Engineer: The target is a HEAT repeat domain-containing protein from Bacillota.

Target sequence: MPYIQGDVATTIAVTRLIMEYLEVTDTVMLSIRVESIVLQNVLHWLHSENLDIRWNATQILLALSRNPENKGIINHQLINLIDSNNVCIKNLIMRQIHKVNGINGETKNYVISKCKHDTNFILRMVCDEVMNEDAV

Starting minibinder sequence: SRVRYSEEQAERAIEGFDEFSSIPGDILRGLGARREDIEEFERYERERDEIVRSPDPSEIVRRGVRLVNKINDLVRDRWRR

The predicted pose of the binder on its target:
């Protein structure tokens, strides 16, 4: 079974350890099998009712973007996260939108449009700030 | 040269900030964060109180956005420790 199972506290600890590992292994490639297992678990954790787990899973997903073979999964999941998540996760994605490898133009425009029209005024201001950084 | 904001926009910014700050605060306290990170977050909560008392709506909006960015950076960095 490829899924890591555990209670909320264990899952928070596991997702934190995975993120810490991915940060220090910038130059070390994960095996295809290990990366697939991590990605499958991340896709599960992105639907957790616990915000801490969803936050950590989102960061792991963004870290896995350094591998261009994850492009299709990343684009699909960014749309889902923008449609279904809270203002903190939306802000996390919005601030990384220009740094994530493999985001296609359609996905980028979708994310920006959703954040630009969010009910939260501060998130809209962050969206404007990110758009101004692109104006060159 | 500076963008001006209305009192209504300042009210929306305070509401938006409070939504941001309630969620990151729960994350920090729920994960057993370091005392230093909790204390820094509490300093930002006090800064929010100062911002709300500003008579200038444009300062409320600008400082509120800046404060959200500080809080987001604090929460983002917790897993590095």
């Amino acid at each position: 079974m490829p899924y890591i199972q555990g209670d909320v506290a264990t899952t928070i600890a596991v997702t934190r350890l995975i993120m810490e590992y991915l940060e220090v292994t910038d130059t070390v490639m994960l095996s295809i099998r290990v990366e697939s297992i991590v990605l499958q678990n991340v896709l599960h954790w992105l639907h957790s009712e616990n915000l801490d787990i969803r936050w950590n899973a989102t960061q792991i997903l963004l870290a896995l973007s350094r591998n261009p073979e994850n492009k299709g999964i990343i684009n699909h999941q960014l749309i889902n996260l923008i449609d279904s998540n809270n203002v903190c996760i939306k802000n996390l994605i919005m601030r990384q939108i220009h740094k994530v490898n493999g985001i296609n133009g359609e996905t980028k425009n979708y994310v920006i449009s959703k954040c630009k029209h969010d009910t939260n005024f501060i998130l809209r201001m962050v969206c404007d700030e990110v758009m101004n950084e692109d104006a060159v | 040269s500076r963008v001006r904001y209305s009192e209504e926009q300042a009210e929306r910014a305070i509401e938006g900030f409070d939504e941001f700050s309630s969620i990151p605060g729960d994350i920090l306290r729920g994960l057993g964060a370091r005392r230093e990170d909790i204390e820094e977050f509490e300093r930002y909560e006090r800064e929010r109180d100062e911002i709300v008392r500003s008579p200038d709506p444009s300062e409320i909006v600008r400082r509120g956005v800046r404060l959200v960015n500080k809080i987001n950076d604090l929460v983002r960095d917790r897993w590095r420790r």

Analyst: All the structures and binding outcomes here are computational predictions, and none has been measured.

Engineer: Does V3R+Y5F+N69G+R80K weaken or strengthen binding to the target?

Analyst: It greatly strengthens predicted binding. In the binder's opening loop, Val3 has no steady partner, whereas Arg3 forms a salt bridge with target Asp128. Phe5 keeps the tyrosine's packing against target Phe121 and Met125. In binder helix 3, Gly69 gives up a hydrogen bond to target Arg95, and Lys80 touches target Glu23 without the former salt bridge. The new charge pair may help, but no mutation is isolated. All four carry forward.

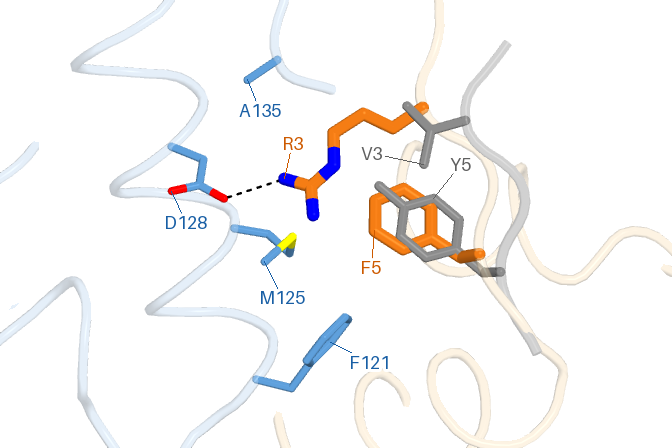
Y5F and V3R near target Phe121, Met125 and Asp128, with old side chains gray, new ones orange and target residues blue. These views use one predicted model apiece and draw its polar contacts as dashes; a bond that most other predictions lack is treated as absent in the text.

Engineer: Is S1I+F17H+R62Q+G64F likely to gain or lose affinity against the best design so far?

Analyst: Likely to lose a great deal, with no reliable binding pose, so it is dropped. Beforehand, binder Ser1 has no steady contact, Arg62 rests on target Val136, and binder Phe17 and Gly64 graze target Ile122. A ring replacing glycine could crowd that spot, though any of the four may contribute.

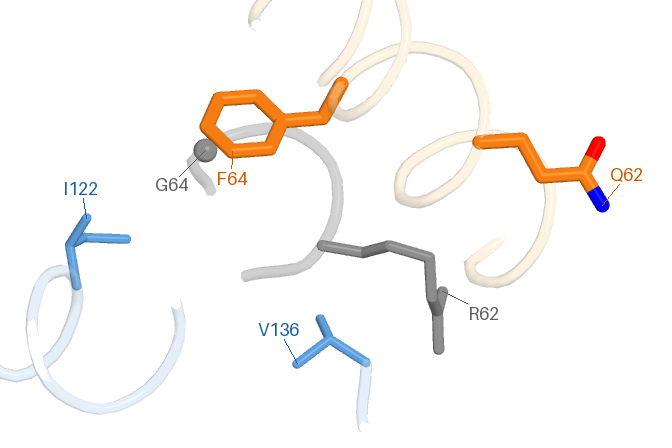
G64F and R62Q laid onto the earlier pose, beside target Ile122 and Val136.

Engineer: True or false: R62S+V68H would boost affinity.

Analyst: False; predicted affinity falls sharply. In binder helix 3, Arg62 meets target Val136 and Val68 meets target Ile122, but the variant cannot be placed with confidence. A larger, polar histidine plausibly suits that hydrophobic contact poorly, although the serine's effect can't be separated.

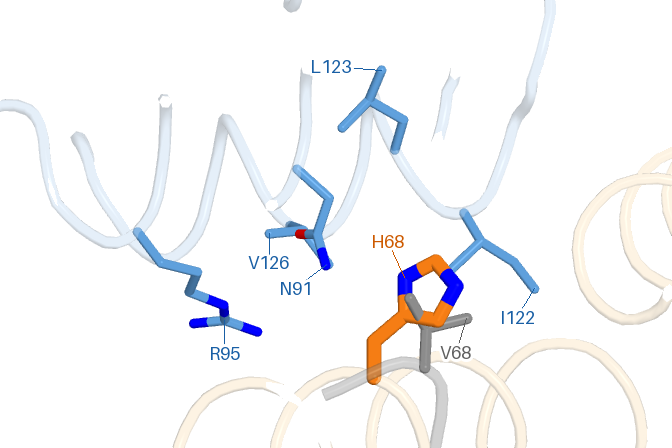
V68H among target Asn91, Arg95, Ile122, Leu123 and Val126.

Engineer: Does V61W alone weaken or strengthen binding?

Analyst: It severely weakens predicted binding. Binder Val61, in helix 3, lies against target Phe121, and with tryptophan no dependable pose emerges. Both side chains are hydrophobic, so the likely trouble is fitting a bulky indole beside the target's ring.

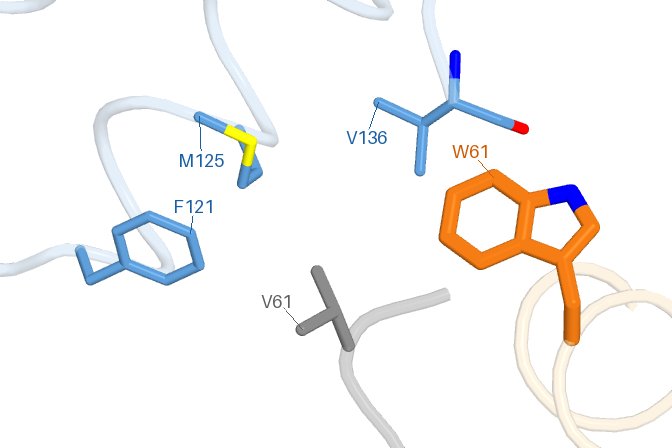
V61W overlaid on the earlier pose, with target Phe121, Met125 and Val136.

Engineer: Would you expect R3S+I23D+V61I+N72A to gain or lose affinity?

Analyst: I'd expect a large loss, and the pose is uncertain. The binder gives up the arginine that pairs with target Asp128, and a charge replaces its Ile23, which lies on target Leu51 and Cys88. Either could be costly. Binder Val61 and Asn72, touching target Phe121 and Trp55 respectively, change too, so the cause stays open.

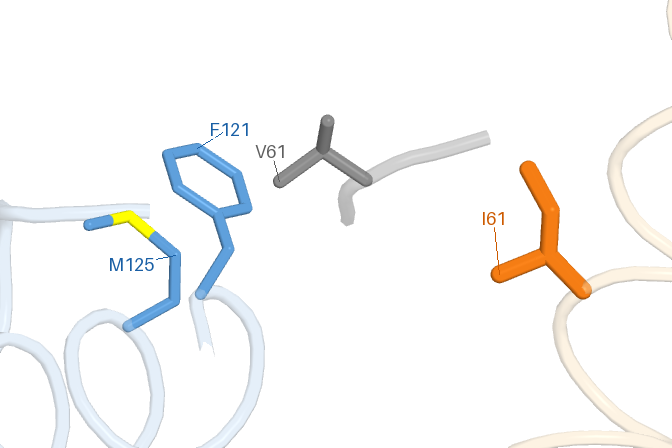
V61I superimposed on the earlier pose, near target Phe121 and Met125.

Engineer: True or false: Q9I+A13G+R66K+K80Q would raise affinity.

Analyst: False; computed affinity drops steeply, leaving no trustworthy pose. In binder helix 1, Gln9 and Ala13 both contact target Phe121, and the alanine also reaches target Ile122. Binder Arg66 skims target Val136, while Lys80 meets target Glu23. Glycine may remove useful packing and loosen the helix, but this step doesn't single it out.

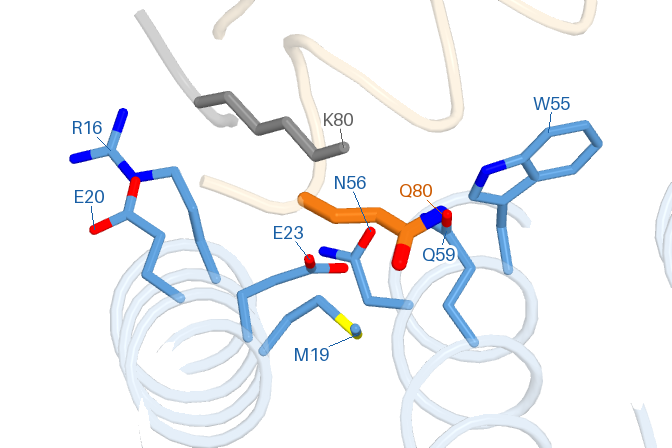
K80Q laid onto the earlier pose, with target residues including Met19, Glu23 and Gln59.

Engineer: Does Q9E weaken or strengthen binding?

Analyst: It weakens modelled binding greatly. Binder Gln9 rests against target Phe121, and the glutamate variant has no convincing placement. Since the two side chains are nearly the same shape, I infer that a negative charge is poorly accommodated here, perhaps because it must shed water beside the ring.

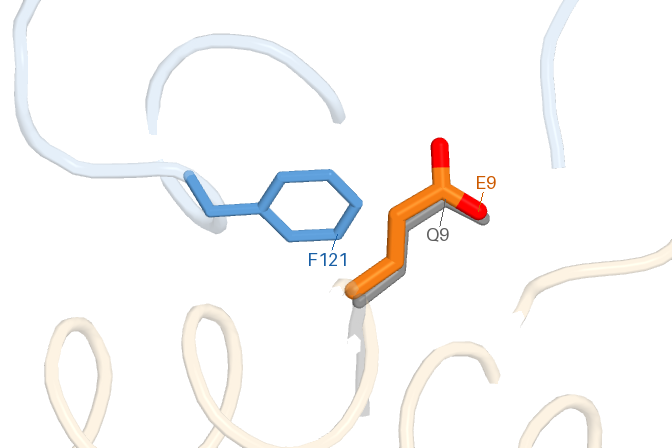
Q9E beside target Phe121.

Engineer: Is A13L likely to gain or lose affinity?

Analyst: Likely to lose heavily. Binder Ala13 sets just a methyl group against target Phe121 and Ile122. Leucine probably needs more room than this close approach allows, though there is no reliable pose to confirm a clash.

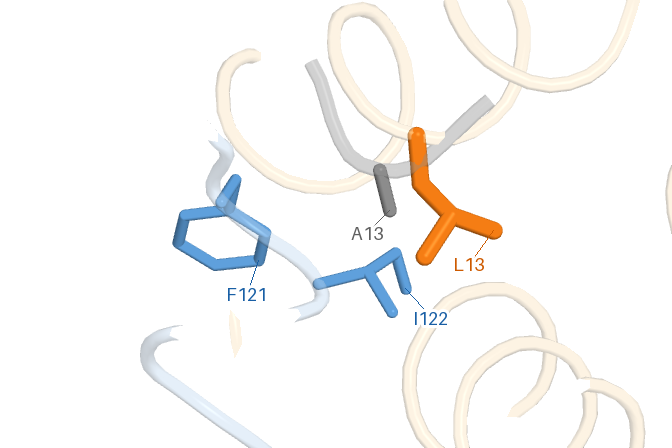
A13L overlaid on the earlier pose, next to target Phe121 and Ile122.

Engineer: True or false: I23Y+W79F would boost affinity.

Analyst: True, predicted affinity goes up. In binder helix 1, Tyr23 keeps the isoleucine's contacts with target Leu51 and Cys88. In helix 3, Trp79 touches target Ile12 and Arg16, whereas Phe79 touches target Arg16, Met19 and Asn56. Tyrosine may cover its patch more fully, or the smaller ring at 79 may settle more easily. The pair carries forward together.

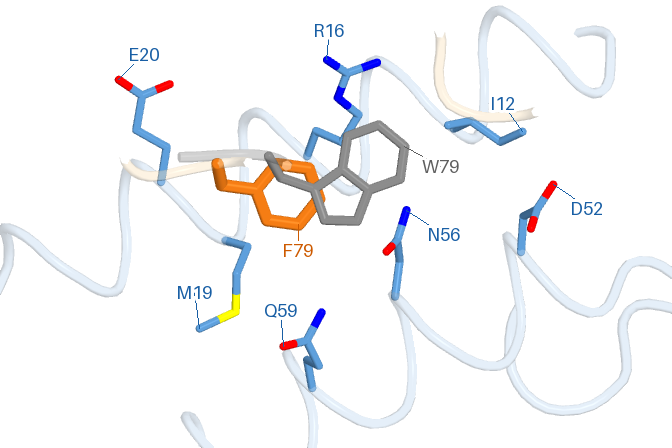
W79F with target residues including Ile12, Arg16, Met19 and Asn56.

Engineer: Does adding P24M weaken or strengthen binding?

Analyst: It strengthens predicted binding. Binder Pro24 contacts target Cys88, and methionine reaches target Trp55 as well. Binder Tyr23 gains target Asn86, and binder Leu31 takes over from Ile27 against target Asp52. Proline lacks a backbone amide hydrogen and restricts helix geometry, so removing it may help helix 1 sit better, apart from any added packing. Met24 joins the best design so far.

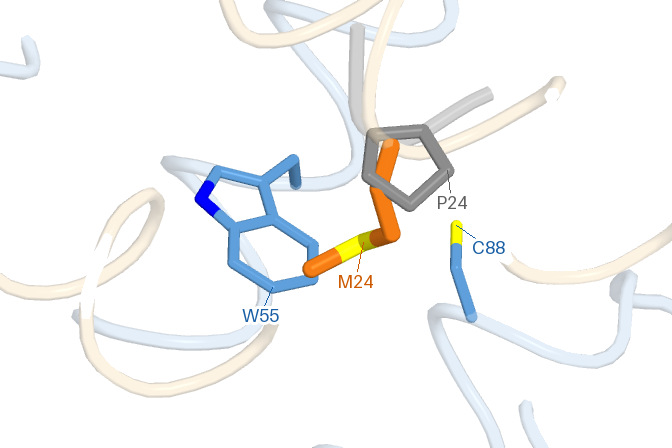
P24M beside target Trp55 and Cys88.

Engineer: Should Q9Y+I27Y+R62L+N72K gain or lose affinity?

Analyst: It is expected to lose a lot, and its placement is unresolved. Before the change, binder Gln9 touches target Phe121, Ile27 lies against target Leu51, Trp55 and Cys88, and Arg62 meets target Val136. Binder Asn72 hydrogen-bonds to target Asn91 beside target Arg95. The tyrosines could crowd their sites, or lysine could repel that arginine; this step can't distinguish them.

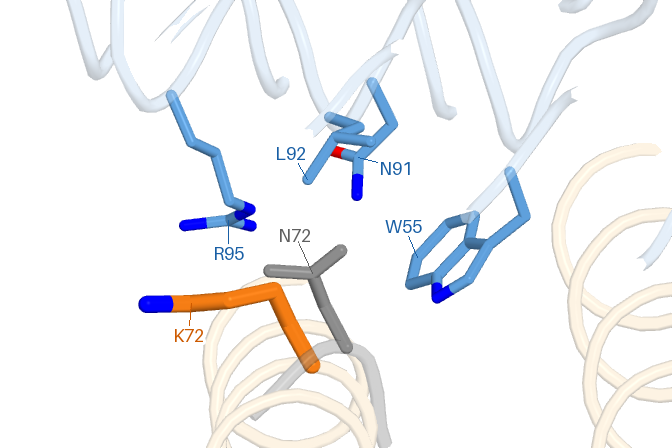
N72K laid onto the earlier pose, among target Trp55, Asn91, Leu92 and Arg95.

Engineer: True or false: E19L+L31K+N72D+V75A would improve affinity.

Analyst: False; predicted affinity stays about level. Binder Leu19 keeps the glutamate's contact with target Val87 but loses its hydrogen bond to target Asn120. Position 31 shifts from target Asp52 to Ala9. Binder Asp72 preserves the bond to target Asn91, and Ala75 still meets target Trp55. Elsewhere, the binder's Gly32 backbone hydrogen-bonds to target Arg16, and its Arg78 forms a salt bridge with target Asp52. Gains may offset losses, and the set is not kept.

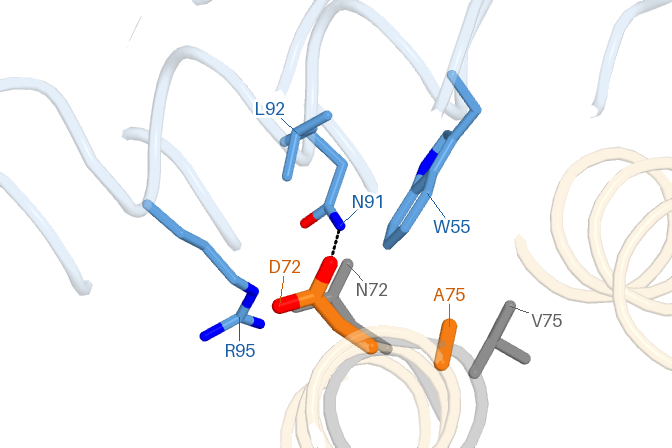
N72D and V75A near target Trp55, Asn91, Leu92 and Arg95.

Engineer: Does R2K+E19R+M24Q+D26K weaken or strengthen binding?

Analyst: It sharply weakens computed binding, with no dependable pose. Binder Arg2 and Asp26 only brush target Ala135 and Asp52, respectively. Binder Glu19 engages target Val87 and Asn120, and Met24 lies on target Trp55 and Cys88. Reversing two charges in helix 1 while making position 24 polar may disrupt that face, but I can't apportion the loss.

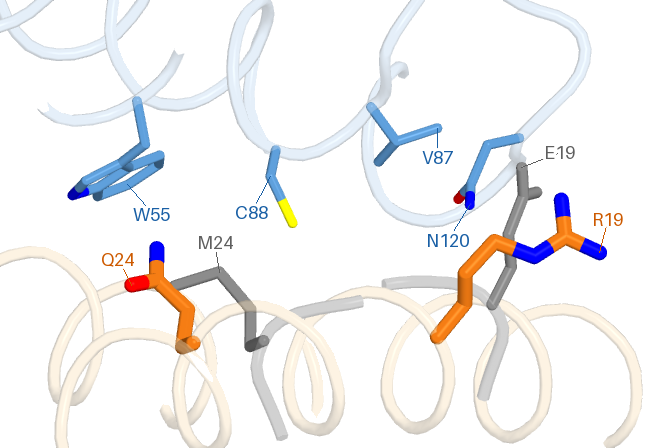
E19R and M24Q with target Trp55, Val87, Cys88 and Asn120.

Engineer: Is R76Y likely to gain or lose affinity?

Analyst: Likely neither; affinity probably holds. Binder Arg76, in helix 3, only grazes target Trp55, Gln59, Leu92 and Gln96. Tyrosine packs against the last three and hydrogen-bonds to Gln96, while binder Val65 trades target Ile122 for Glu129. The closer contacts don't explain the flat result, and Arg76 stays.

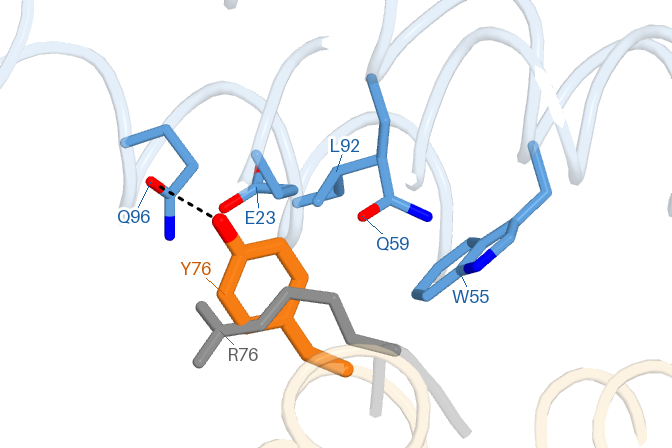
R76Y with target residues including Gln59, Leu92 and Gln96.

Engineer: True or false: A13V+G64W would boost affinity.

Analyst: False; modelled affinity plunges, and no credible pose remains. Binder Ala13 sits against target Phe121, and Gly64 lightly touches target Ile122. Both mutations add bulk near the same target helix. Crowding would agree with A13L and the step containing G64F, although position 64 has not been changed alone.

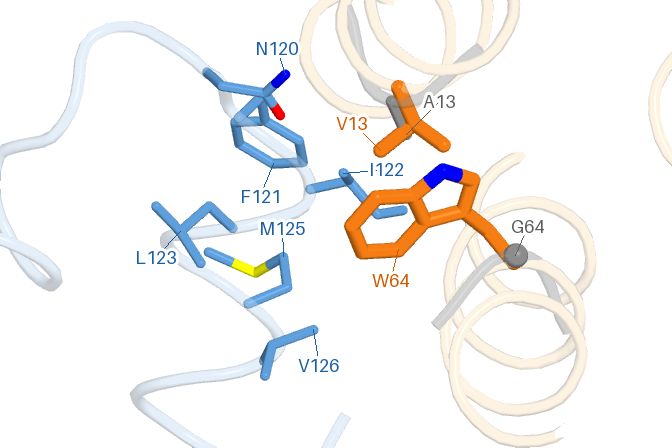
A13V and G64W overlaid on the earlier pose, with target residues including Phe121 and Ile122.

Engineer: Does D26E weaken or strengthen binding?

Analyst: Neither; predicted binding is steady. Binder Asp26, in helix 1, just reaches target Asp52, and glutamate only skims that residue and target Leu51. Keeping the same charge at the interface's edge seems to change little, so Asp26 remains.

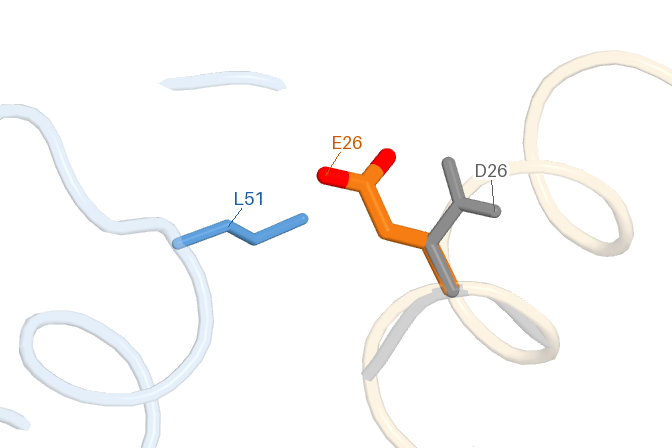
D26E near target Leu51.

Engineer: Would R12D be expected to gain or lose affinity?

Analyst: Neither; affinity is expected to hold. Binder position 12, in helix 1, contacts target Phe121 as either arginine or aspartate. Compare Q9E, where an acid beside the same ring is predicted to be very costly. Position 12 may leave its charge more exposed to water, though the contacts alone don't show that. Arg12 stays.

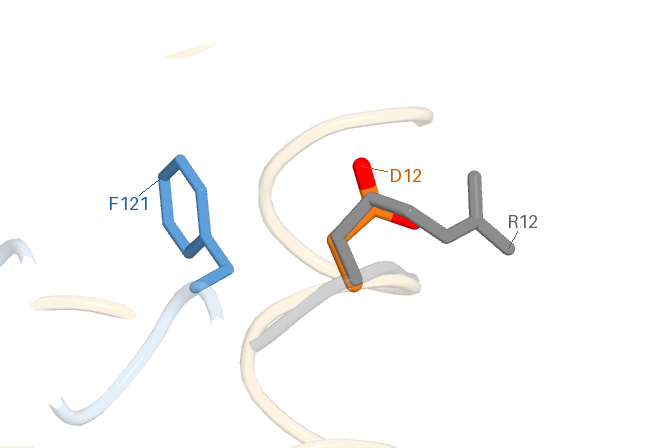
R12D beside target Phe121.

Engineer: True or false: M24V would raise affinity.

Analyst: False; computed affinity stays level. Valine loses the methionine's contact with target Trp55 and scarcely reaches target Cys88. Binder Ile27 regains target Asp52, which binder Leu31 leaves for target Val8 and Ala9. This suggests that P24M helps mainly by removing proline, although the shifted contacts could be compensating. Met24 is retained.

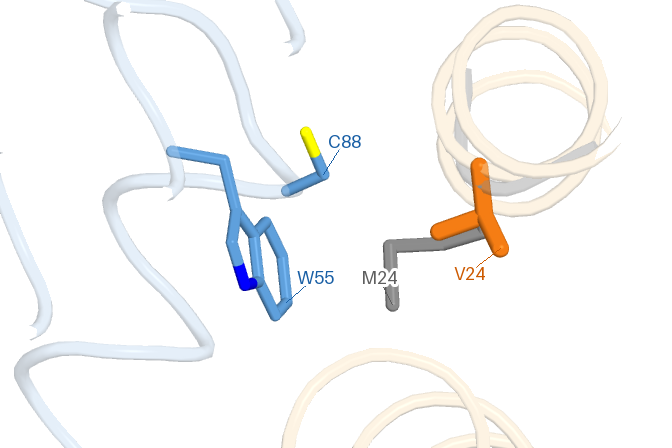
M24V near target Trp55 and Cys88.

Engineer: Which design is best overall?

Analyst: The one carrying V3R+Y5F+I23Y+P24M+N69G+W79F+R80K. It is predicted to bind far better than the start, with a confidently modelled interface.

Its sequence: SRRRFSEEQAERAIEGFDEFSSYMGDILRGLGARREDIEEFERYERERDEIVRSPDPSEIVRRGVRLVGKINDLVRDRFKR

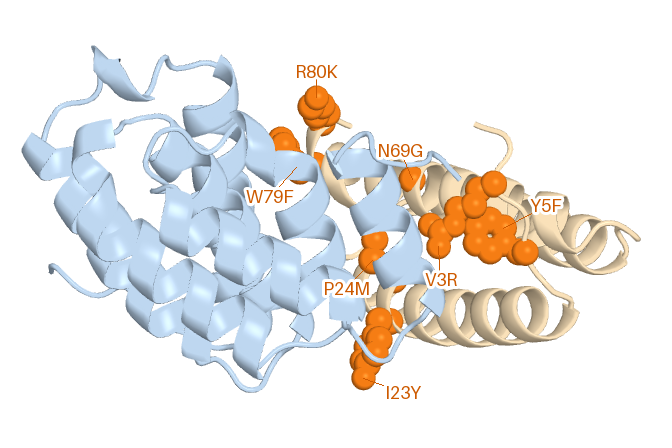
The whole final complex, with the target pale blue, the binder pale orange and side chains that differ from the start as orange spheres.

Engineer: What does this target want from a binder?

Analyst: The predictions favor a close, mostly hydrophobic fit around target Phe121, Ile122 and Met125, supplied by binder Phe5, Ala13, Val61, Val65 and Val68. Single mutations argue for keeping binder position 13 small, 61 compact and 9 free of negative charge. Keeping Gly64 small, Val68 nonpolar and Arg3 paired with target Asp128 is supported only by combined mutations.

Around target Leu51, Trp55, Val87 and Cys88, the favored design offers aromatic Phe20 and Tyr23, aliphatic Ile27, and methionine at 24, where valine does about as well and proline worse. Binder position 72 can hydrogen-bond to target Asn91 as asparagine or aspartate, and Phe79 rests on target Arg16. Binder positions 12, 26 and 76 tolerate the replacements tried.

Above all, the predictions favor avoiding extra bulk where the binder's helices close around target Phe121 and Ile122, even when that bulk is hydrophobic.